Side-chain swaps in an antibody Fv against an archaeal methionine-tRNA ligase

The target was methionine-tRNA ligase from a Candidatus Bathyarchaeota archaeon, possibly a single domain of the enzyme. The site was a surface of strands and loops mixing basic, acidic and aromatic side chains. Every structure and binding outcome here came from prediction, not measurement. Residues are numbered sequentially along each chain, not by an antibody scheme.

Target: MRKGKSKIQKRRSQNKNPEAWNTFPSKRGNIQNKNRIEGENVAEISFKEFQKLDMRVGKVLEAEHIPGSRNLIRMIVDFGTEKRQAVAGLLQWYKPEELVGKKYAFLLNLERRKFMGVESQCMILAAEDNEGNVVALQPEKDIAVGSKIH

Starting Fv: VH: QVQLVQSGAEVKKPGASVKVSCRASGYTITKFNTSWVRQAPGQGLEWMGWINPLSDLTDYSQKLQGRVTMTTDTSTNTVYMELRTLQSDDTAVYYCARDGYPISEISVLVAMAVWGQGTTVTVSS VL: DVVMTQSPLSLPVTLGQPASISCRSSQSLLDIEDNISLNWFQQGPGQSPRRLIYKLSNRDSGVPDRFSGSGSGTDFTLKISRVEAEDVGVYYCMQDVQSPDTFGGGTKVEIK

Here is the predicted structure of the unmutated complex.
């Protein structure tokens, strides 16, 4: 499950609400909600709020499909000073092995959650286009593992 | 215009095998998982498994593990499901379905559920 | 396996009146993005199943707005605000948060 939580904004209590989060209807609502989002300005956040995000470049050391999941890939990610486990629903677009050895952008300070017994400790950042293609984001030029993203 | 067209009805004896085809048009099968679901006469829907053509991964229901194989042929844009060692309780309509698992609100617009017309398989002794 | 329990098994309804179908899961259906992976399918007589609702409350393309999905925790509901003649058939809830995908036993909607 989980709570996270790619959020620039706090949604619930201090940071995250447990299971009855308001994420479910409004953000991921029906097509009508998506059309309104496309035609409206998103609320601005302060630079101080943006600075709360701990985002870093990480190198994927291991990656595998989580047995029993439809689309989850488990990764072990090196950030230089620490390693973290990530869980991402990328199987439709990525073979697990093609993630290994590559550097991607990660968000580290989402509330940790378990999915099928596997704890997610950071989140890979990806872009999705209007046709449903999904690509994980990489540094344009090579950069040290653990580099801070601003 | 997205369609899944399945092969025709089959009658089999116990112990035989059946291989059902599911030809896709309007999209490329390697971009989506394909699931198979069956429905015995007068019964509900039973998930059989899925195939991820990108990774060549499959996941089969535990009930069918060892008897079912799902494969693809990208040159004909077709997914296959083979069920071996047929028994009378395998009599059912077999459906293929394109999975689209939305990751975000945007992906919902392209991840439309699409089902084949069904293939009746009758296993009679 | 996640067990999906539907009620009622049979639902005779009057044209133009509301109808409600219940589904309960044996465990949480929250996915990694905090969506509830609960889907509703409709199967008309002699037809393939058709997805009506995905991710708890989102109507699929072409589904009339008289259909709505809701729920919390492990209790979920499909509502038809005004039943029409074409709504006859069997309705299934289904979870796809984890393998195996599991369906409820079905609810047969009939016009009385």
């Amino acid at each position: 499950m989980r709570k996270g939580k790619s959020k620039i904004q706090k949604r619930r209590s201090q940071n995250k609400n447990p299971e009855a989060w308001n994420t479910f209807p409004s953000k991921r609502g029906n097509i009508q909600n998506k059309n309104r989002i496309e035609g409206e300005n998103v609320a601005e956040i302060s630079f101080k709020e943006f600075q709360k995000l701990d985002m870093r470049v990480g190198k994927v050391l291991e990656a595998e499909h989580i047995p029993g999941s439809r689309n989850l890939i488990r990764m072990i990610v090196d950030f230089g000073t620490e390693k973290r486990q990530a869980v991402a629903g990328l199987l439709q677009w990525y073979k697990p092995e093609e993630l290994v050895g590559k550097k991607y952008a990660f968000l580290l300070n989402l509330e940790r959650r378990k999915f099928m017994g596997v704890e997610s400790q950071c989140m890979i950042l990806a872009a999705e286009d209007n046709e449903g293609n999904v690509v994980a984001l990489q540094p344009e030029k090579d950069i040290a593992v653990g580099s801070k993203i601003h | 215009q997205v369609q899944l067209v399945q092969s025709g009805a089959e009658v089999k004896k116990p112990g035989a095998s059946v291989k059902v085809s599911c030809r896709a048009s309007g999209y490329t099968i390697t971009k989506f998982n394909t699931s198979w679901v069956r429905q015995a006469p007068g019964q509900g829907l039973e998930w059989m498994g899925w195939i991820n053509p990108l990774s060549d991964l499959t996941d089969y229901s535990q009930k069918l593990q060892g008897r079912v194989t799902m494969t693809t042929d990208t040159s004909t844009n077709t997914v296959y499901m083979e069920l071996r060692t047929l028994q009378s309780d395998d009599t059912a309509v077999y459906y293929c379905a394109r999975d689209g698992y939305p990751i975000s609100e945007i992906s919902v617009l392209v991840a439309m559920a699409v089902w084949g017309q069904g293939t009746t398989v009758t296993v009679s002794s | 396996d996640v067990v999906m329990t539907q009620s009622p098994l049979s639902l005779p309804v009057t044209l133009g009146q509301p109808a409600s179908i219940s589904c309960r899961s044996s465990q949480s259906l929250l996915d990694i993005e905090d969506n509830i992976s609960l889907n509703w399918f409709q199967q008309g007589p002699g037809q393939s199943p058709r997805r009506l609702i995905y991710k708890l409350s989102n109507r699929d393309s072409g589904v009339p707005d008289r259909f709505s999905g809701s729920g919390s925790g492990t209790d979920f509901t499909l509502k038809i605000s005004r039943v029409e003649a074409e709504d006859v058939g069997v309705y299934y809830c289904m979870q796809d948060v984890q393998s195996p995908d599991t369906f409820g036993g079905g609810t047969k909607v009939e016009i009385k």

In the starting design, which was the first lead, heavy Asp99 and light Asp101 formed salt bridges with target Arg70, and light Asp34 formed one with target Arg113. Heavy CDR2 lay against target His65, Leu91 and Trp93 to Lys95, while heavy CDR3 reached target Arg28 and Glu128.

(1) Heavy Phe32His, Leu54Lys and Tyr101Asn left predicted binding about where it was, and the lead stayed. Heavy Leu54 had packed against target Trp93, Tyr94 and Lys95; lysine lay against Gln92 and Trp93 and formed a salt bridge with Glu98. The new ion pair may have offset the lost packing. Heavy position 32 grazed target Gln92 either way, and heavy Asn101 made no steady contact.

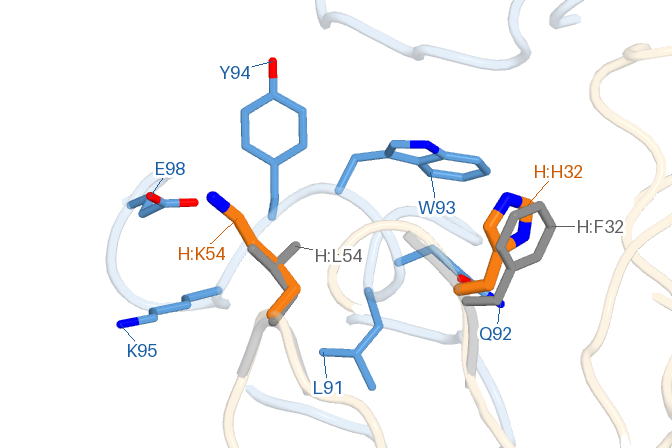
Heavy Leu54Lys and Phe32His near target Leu91 to Lys95 and Glu98, with old side chains gray, new ones orange and target residues blue. These views use one predicted model apiece and draw its polar contacts as dashes; a bond that most other predictions lack is treated as absent in the text.

(2) With heavy Tyr101Ile and light Ile32Thr and Leu56Ile, predicted binding fell sharply, and no reliable pose emerged. Heavy Tyr101 had only brushed the target, and light Leu56 had no steady contact. Light Ile32, however, had packed against target Val87 and Phe115, a nonpolar patch that the smaller, polar threonine might cover poorly.

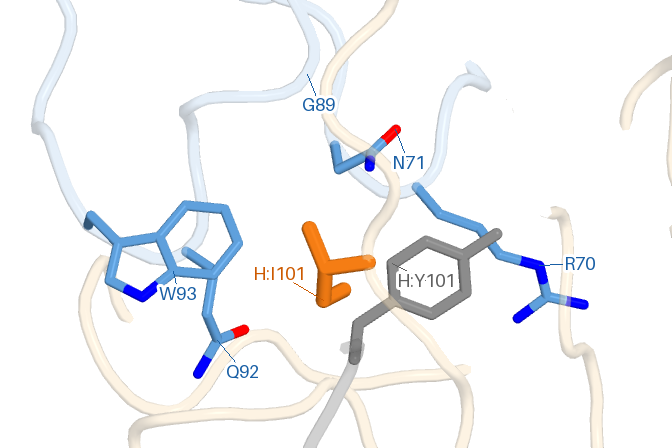
Heavy Tyr101Ile near target Arg70, Asn71, Gln92 and Trp93.

(3) Carrying heavy Tyr101Asn, Glu105Asp and Ile106Leu, the Fv was predicted to bind much like the current lead, which was kept. Heavy Leu106 rested on target Glu128 as isoleucine had. Heavy Asp105 gave up the glutamate's contact with target Arg28, and Asn101 again lacked a steady partner, suggesting that neither old contact was essential.

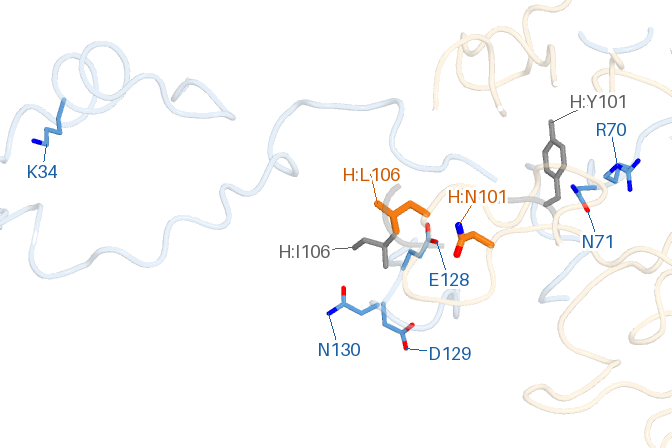
Heavy Ile106Leu and Tyr101Asn near target Arg70, Asn71 and Glu128 to Asn130.

(4) The set of heavy Ser55Ala, Glu105Lys and Val110Ala underperformed the current lead in prediction and could not be placed confidently. Heavy Glu105 had lain against target Arg28, so a lysine there may have been repelled. Heavy Ser55 had been peripheral and Val110 without steady contact, though neither swap could be excluded as the cause.

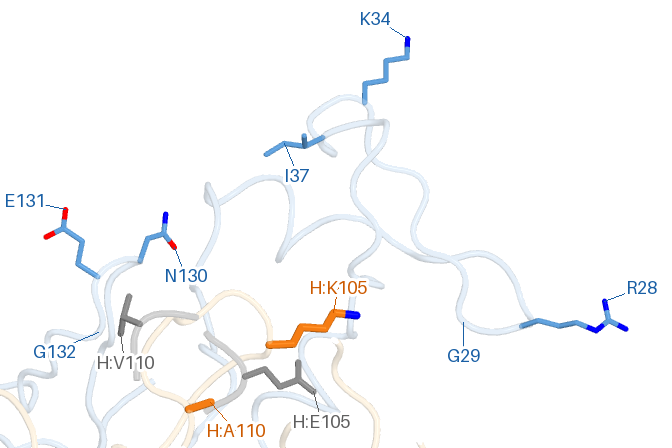
Heavy Glu105Lys and Val110Ala near target Arg28, Lys34 and Glu131.

(5) The mutant with heavy Ser35Phe and Val108Leu and light Leu30Phe was by far the weaker predicted binder, with no dependable pose. Of the original residues, only heavy Ser35 had approached the target, at Arg70. All three swaps added bulk, and a ring at heavy position 35 may have crowded that arginine.

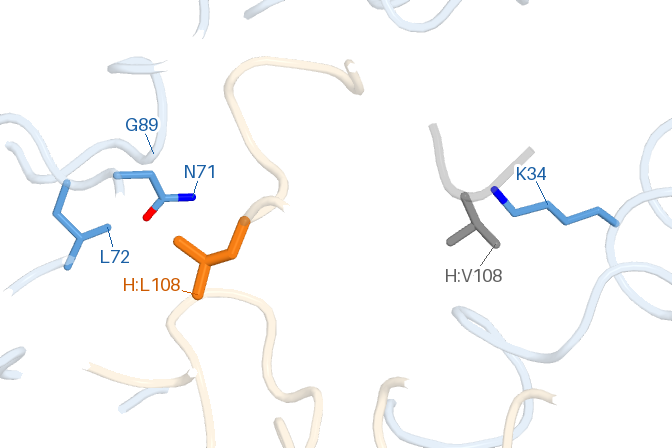
Heavy Val108Leu, overlaid on the lead's pose, near target Lys34, Asn71, Leu72 and Gly89.

(6) Heavy Phe32Ile, Leu54Gly and Ser107Tyr produced little change in predicted binding and were not retained. The Fv adopted a different pose. Heavy Tyr107 packed against target Gly89, Trp93 and Val134, and its backbone hydrogen bond went to Asn71, whereas serine's had gone to Glu128. This aromatic packing may have compensated for the contacts lost with heavy Leu54. Heavy Ile32 remained marginal.

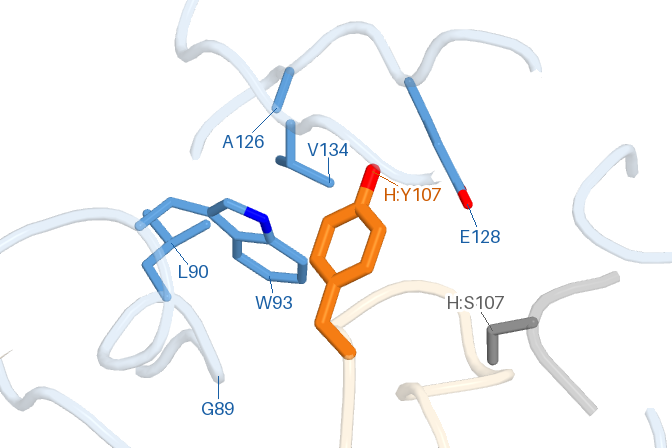
Heavy Ser107Tyr near target Gly89, Trp93, Glu128 and Val134, with the lead overlaid on the new pose.

(7) For the mutant with heavy Glu105Thr, Ile106Phe and Leu109Val, predicted binding strengthened, and it became the current lead. In a shifted pose, heavy Val109 packed against target Asn71 and Gln92, where leucine had made no steady contact. Heavy Thr105 left target Arg28, and heavy Phe106 left Glu128 to skim Ala88, Gly89 and Met123. The gain may have reflected a reseating of heavy CDR3 as a whole.

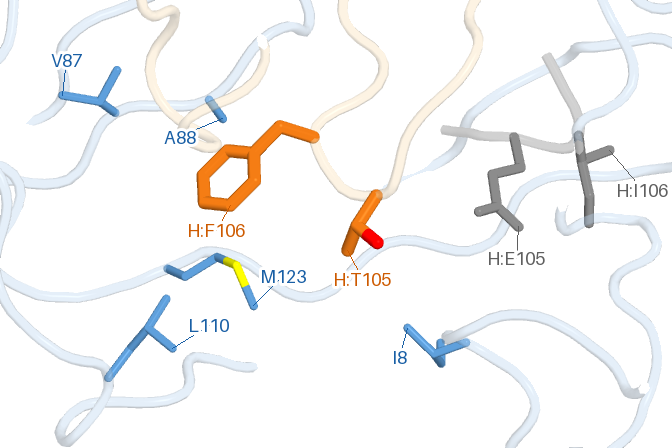
Heavy Ile106Phe and Glu105Thr near target Val87, Ala88 and Met123, with the previous lead overlaid on the new pose.

(8) Carrying light Ser61Asn, Asp96Glu and Val97Ala, the Fv was predicted to bind worse than the current lead. The longer light Glu96 gained a salt bridge with target Arg70, but light Ala97 lost valine's packing on Phe115. Light Gln98 also left target Met116, and light Ser99 lost its backbone hydrogen bond with Gly68. A further ion pair apparently could not repay this loosening of light CDR3. Light position 61 made no steady contact either way.

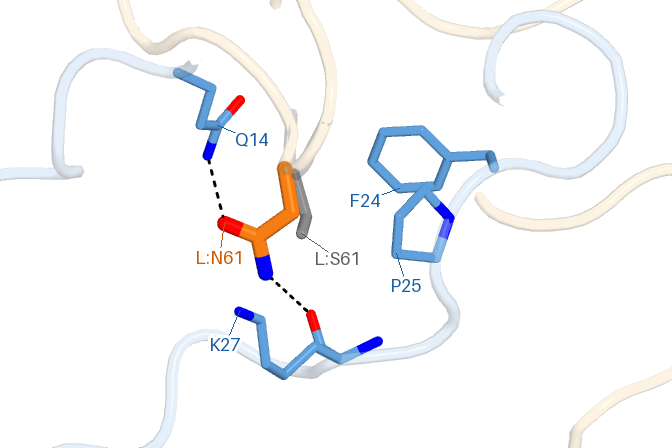
Light Ser61Asn near target Gln14, Phe24, Pro25 and Lys27, with the lead overlaid on the new pose.

(9) The combination of heavy Leu57Thr, Tyr101Glu and Ala111Gly ranked far below the current lead in prediction and gave no trustworthy pose. Heavy Leu57 had packed against target His65 and Leu91, Tyr101 had by now settled on Arg28, and Ala111 had grazed Arg70. Each swap removed nonpolar surface, and glycine may also have loosened the loop.

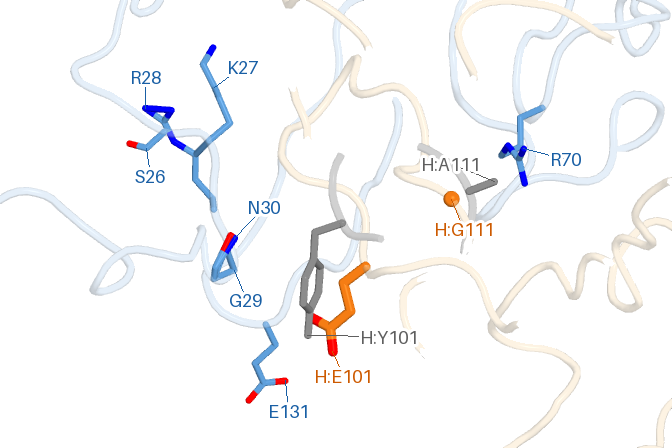
Heavy Tyr101Glu and Ala111Gly near target Arg28, Asn30, Arg70 and Glu131.

(10) The mutant with heavy Ser107Asn and light Leu30Tyr was a much weaker predicted binder, and its placement was uncertain. Heavy Ser107 had bonded to target Asn71 through its backbone, and light Leu30 had brushed Phe115. These contacts did not explain the loss, although mutant 5 had also placed a ring at light position 30.

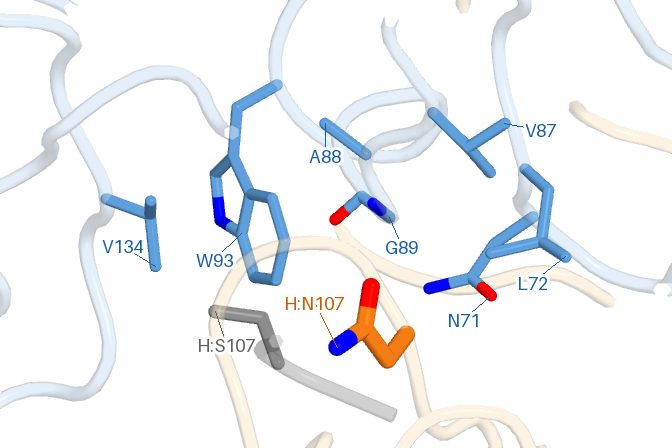
Heavy Ser107Asn, overlaid on the lead's pose, near target Asn71, Gly89, Trp93 and Val134.

(11) Heavy Leu57Ile and light Tyr54Phe left predicted binding essentially unchanged, so the lead stood. Heavy Ile57 preserved the packing against target His65 and Leu91, consistent with that patch accepting either aliphatic isomer. Light position 54, in the framework, had no steady contact with or without its hydroxyl.

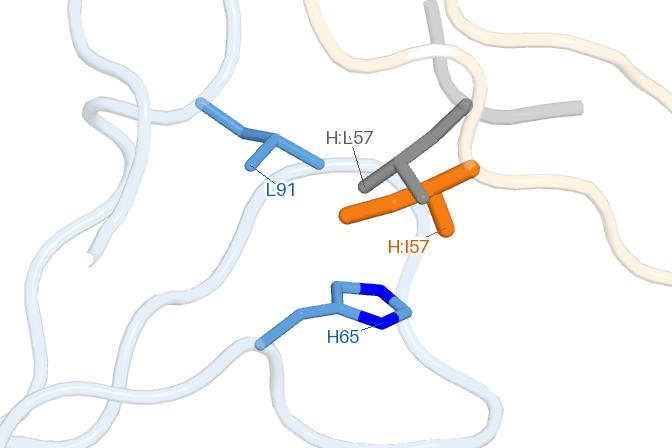
Heavy Leu57Ile beside target His65 and Leu91.

(12) With heavy Tyr101Asn and Ile103Lys and light Glu33Tyr, predicted binding grew stronger, and all three swaps were carried forward. Light Glu33 had lacked a steady partner; tyrosine packed against target Gly89 and hydrogen-bonded to its backbone. Glycine leaves the main chain accessible, which suits a flat ring with a polar tip. The heavy swaps gave up packing on target Arg28 and Asn30, while heavy Phe106 gained a backbone hydrogen bond to Glu128 and heavy Val109 moved from Gln92 to Trp93. The tyrosine was a plausible contributor but was never tested alone.

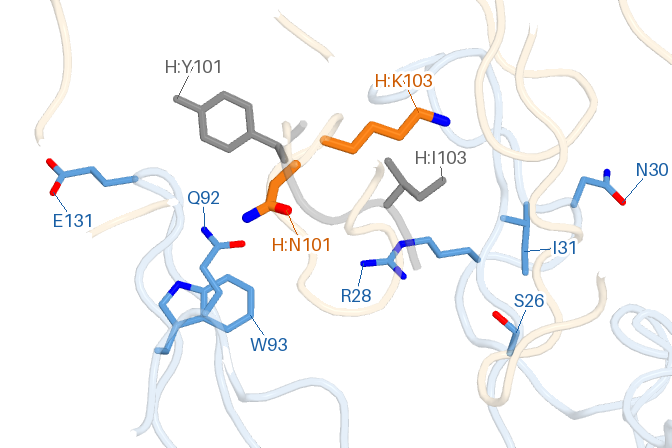
Heavy Tyr101Asn and Ile103Lys near target Arg28, Asn30, Gln92 and Trp93.

(13) Carrying heavy Ser104Arg and light Val97Leu, the Fv was predicted to bind better than the current lead and replaced it. Light Val97 had by then lost steady contact, and the longer leucine reached target Phe115. Light Gln98 joined it there, while light Ile32 moved from Phe115 to Arg113. Heavy Arg104, like serine, only brushed target Glu128 and Asp129, though their negative charge may have favored it at a distance.

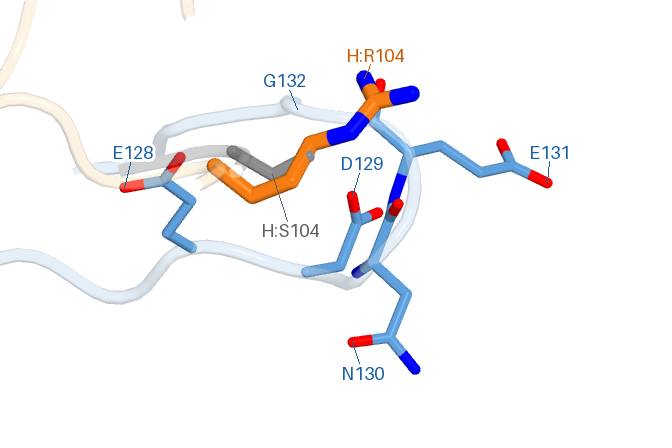
Heavy Ser104Arg near target Glu128 to Gly132.

(14) The pair of heavy Ser35Arg and Asn101Gly fell far short of the current lead in prediction. Unlike serine, heavy Arg35 pressed against target Arg70, bringing two positive charges together, a likely penalty. Heavy Gly101 lost a faint contact with target Trp93. The pose shifted, and the backbone hydrogen bonds from heavy Lys31 to target Gln92 and from heavy Phe106 to target Glu128 disappeared.

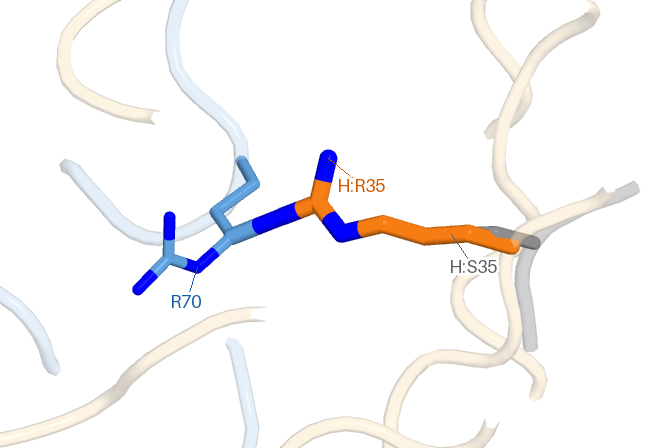
Heavy Ser35Arg beside target Arg70.

(15) The mutant with heavy Ser35Ile, Asn52Gln and Ala111Leu was a weaker predicted binder than the current lead. Heavy Gln52 kept asparagine's hydrogen bond to the backbone of target Leu91. Heavy Ile35 and Leu111 both packed against target Arg70, which their smaller predecessors had only grazed. Nonpolar bulk may have crowded this charged group or shielded it from water.

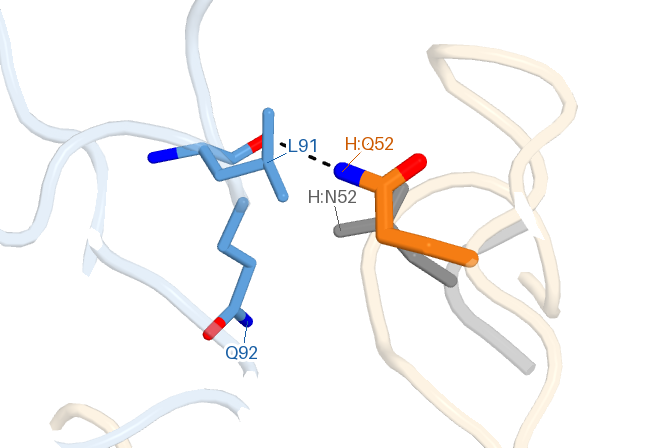
Heavy Asn52Gln near target Leu91 and Gln92.

Mutant 13 was the best design overall, with a confidently modelled interface and far better predicted binding than the start. It carried heavy Tyr101Asn, Ile103Lys, Ser104Arg, Glu105Thr, Ile106Phe and Leu109Val, and light Glu33Tyr and Val97Leu.

Final Fv: VH: QVQLVQSGAEVKKPGASVKVSCRASGYTITKFNTSWVRQAPGQGLEWMGWINPLSDLTDYSQKLQGRVTMTTDTSTNTVYMELRTLQSDDTAVYYCARDGNPKRTFSVVVAMAVWGQGTTVTVSS VL: DVVMTQSPLSLPVTLGQPASISCRSSQSLLDIYDNISLNWFQQGPGQSPRRLIYKLSNRDSGVPDRFSGSGSGTDFTLKISRVEAEDVGVYYCMQDLQSPDTFGGGTKVEIK

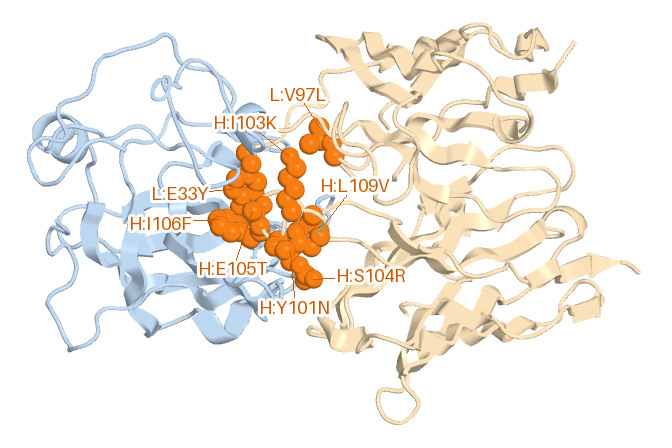
The final complex, with the target pale blue, the Fv pale orange and side chains that differ from the start as orange spheres.

Because swaps were always grouped, preferences at single positions remained inferences. The predictions favored designs in which target Arg70 was held by heavy Asp99 and light Asp101 and flanked by heavy Trp50, and target Arg113 was paired with light Asp34; these residues were never varied. Around them, the predictions favored nonpolar packing: leucine or isoleucine at heavy 57 on target His65 and Leu91, heavy Phe106 and Val109 on Trp93, light Ile32 on Leu72 and Val87, and light Leu97 on Phe115. Hydrogen bonds to the target backbone, including those from light Tyr33 to Gly89 and heavy Asn52 to Leu91, completed the interface, while heavy position 54 tolerated varied side chains. The predictions argued against bulk or positive charge at heavy 35 beside target Arg70 and, more tentatively, against rings at light 30, lysine at heavy 105, and smaller side chains at heavy 57, light 32 and light 97.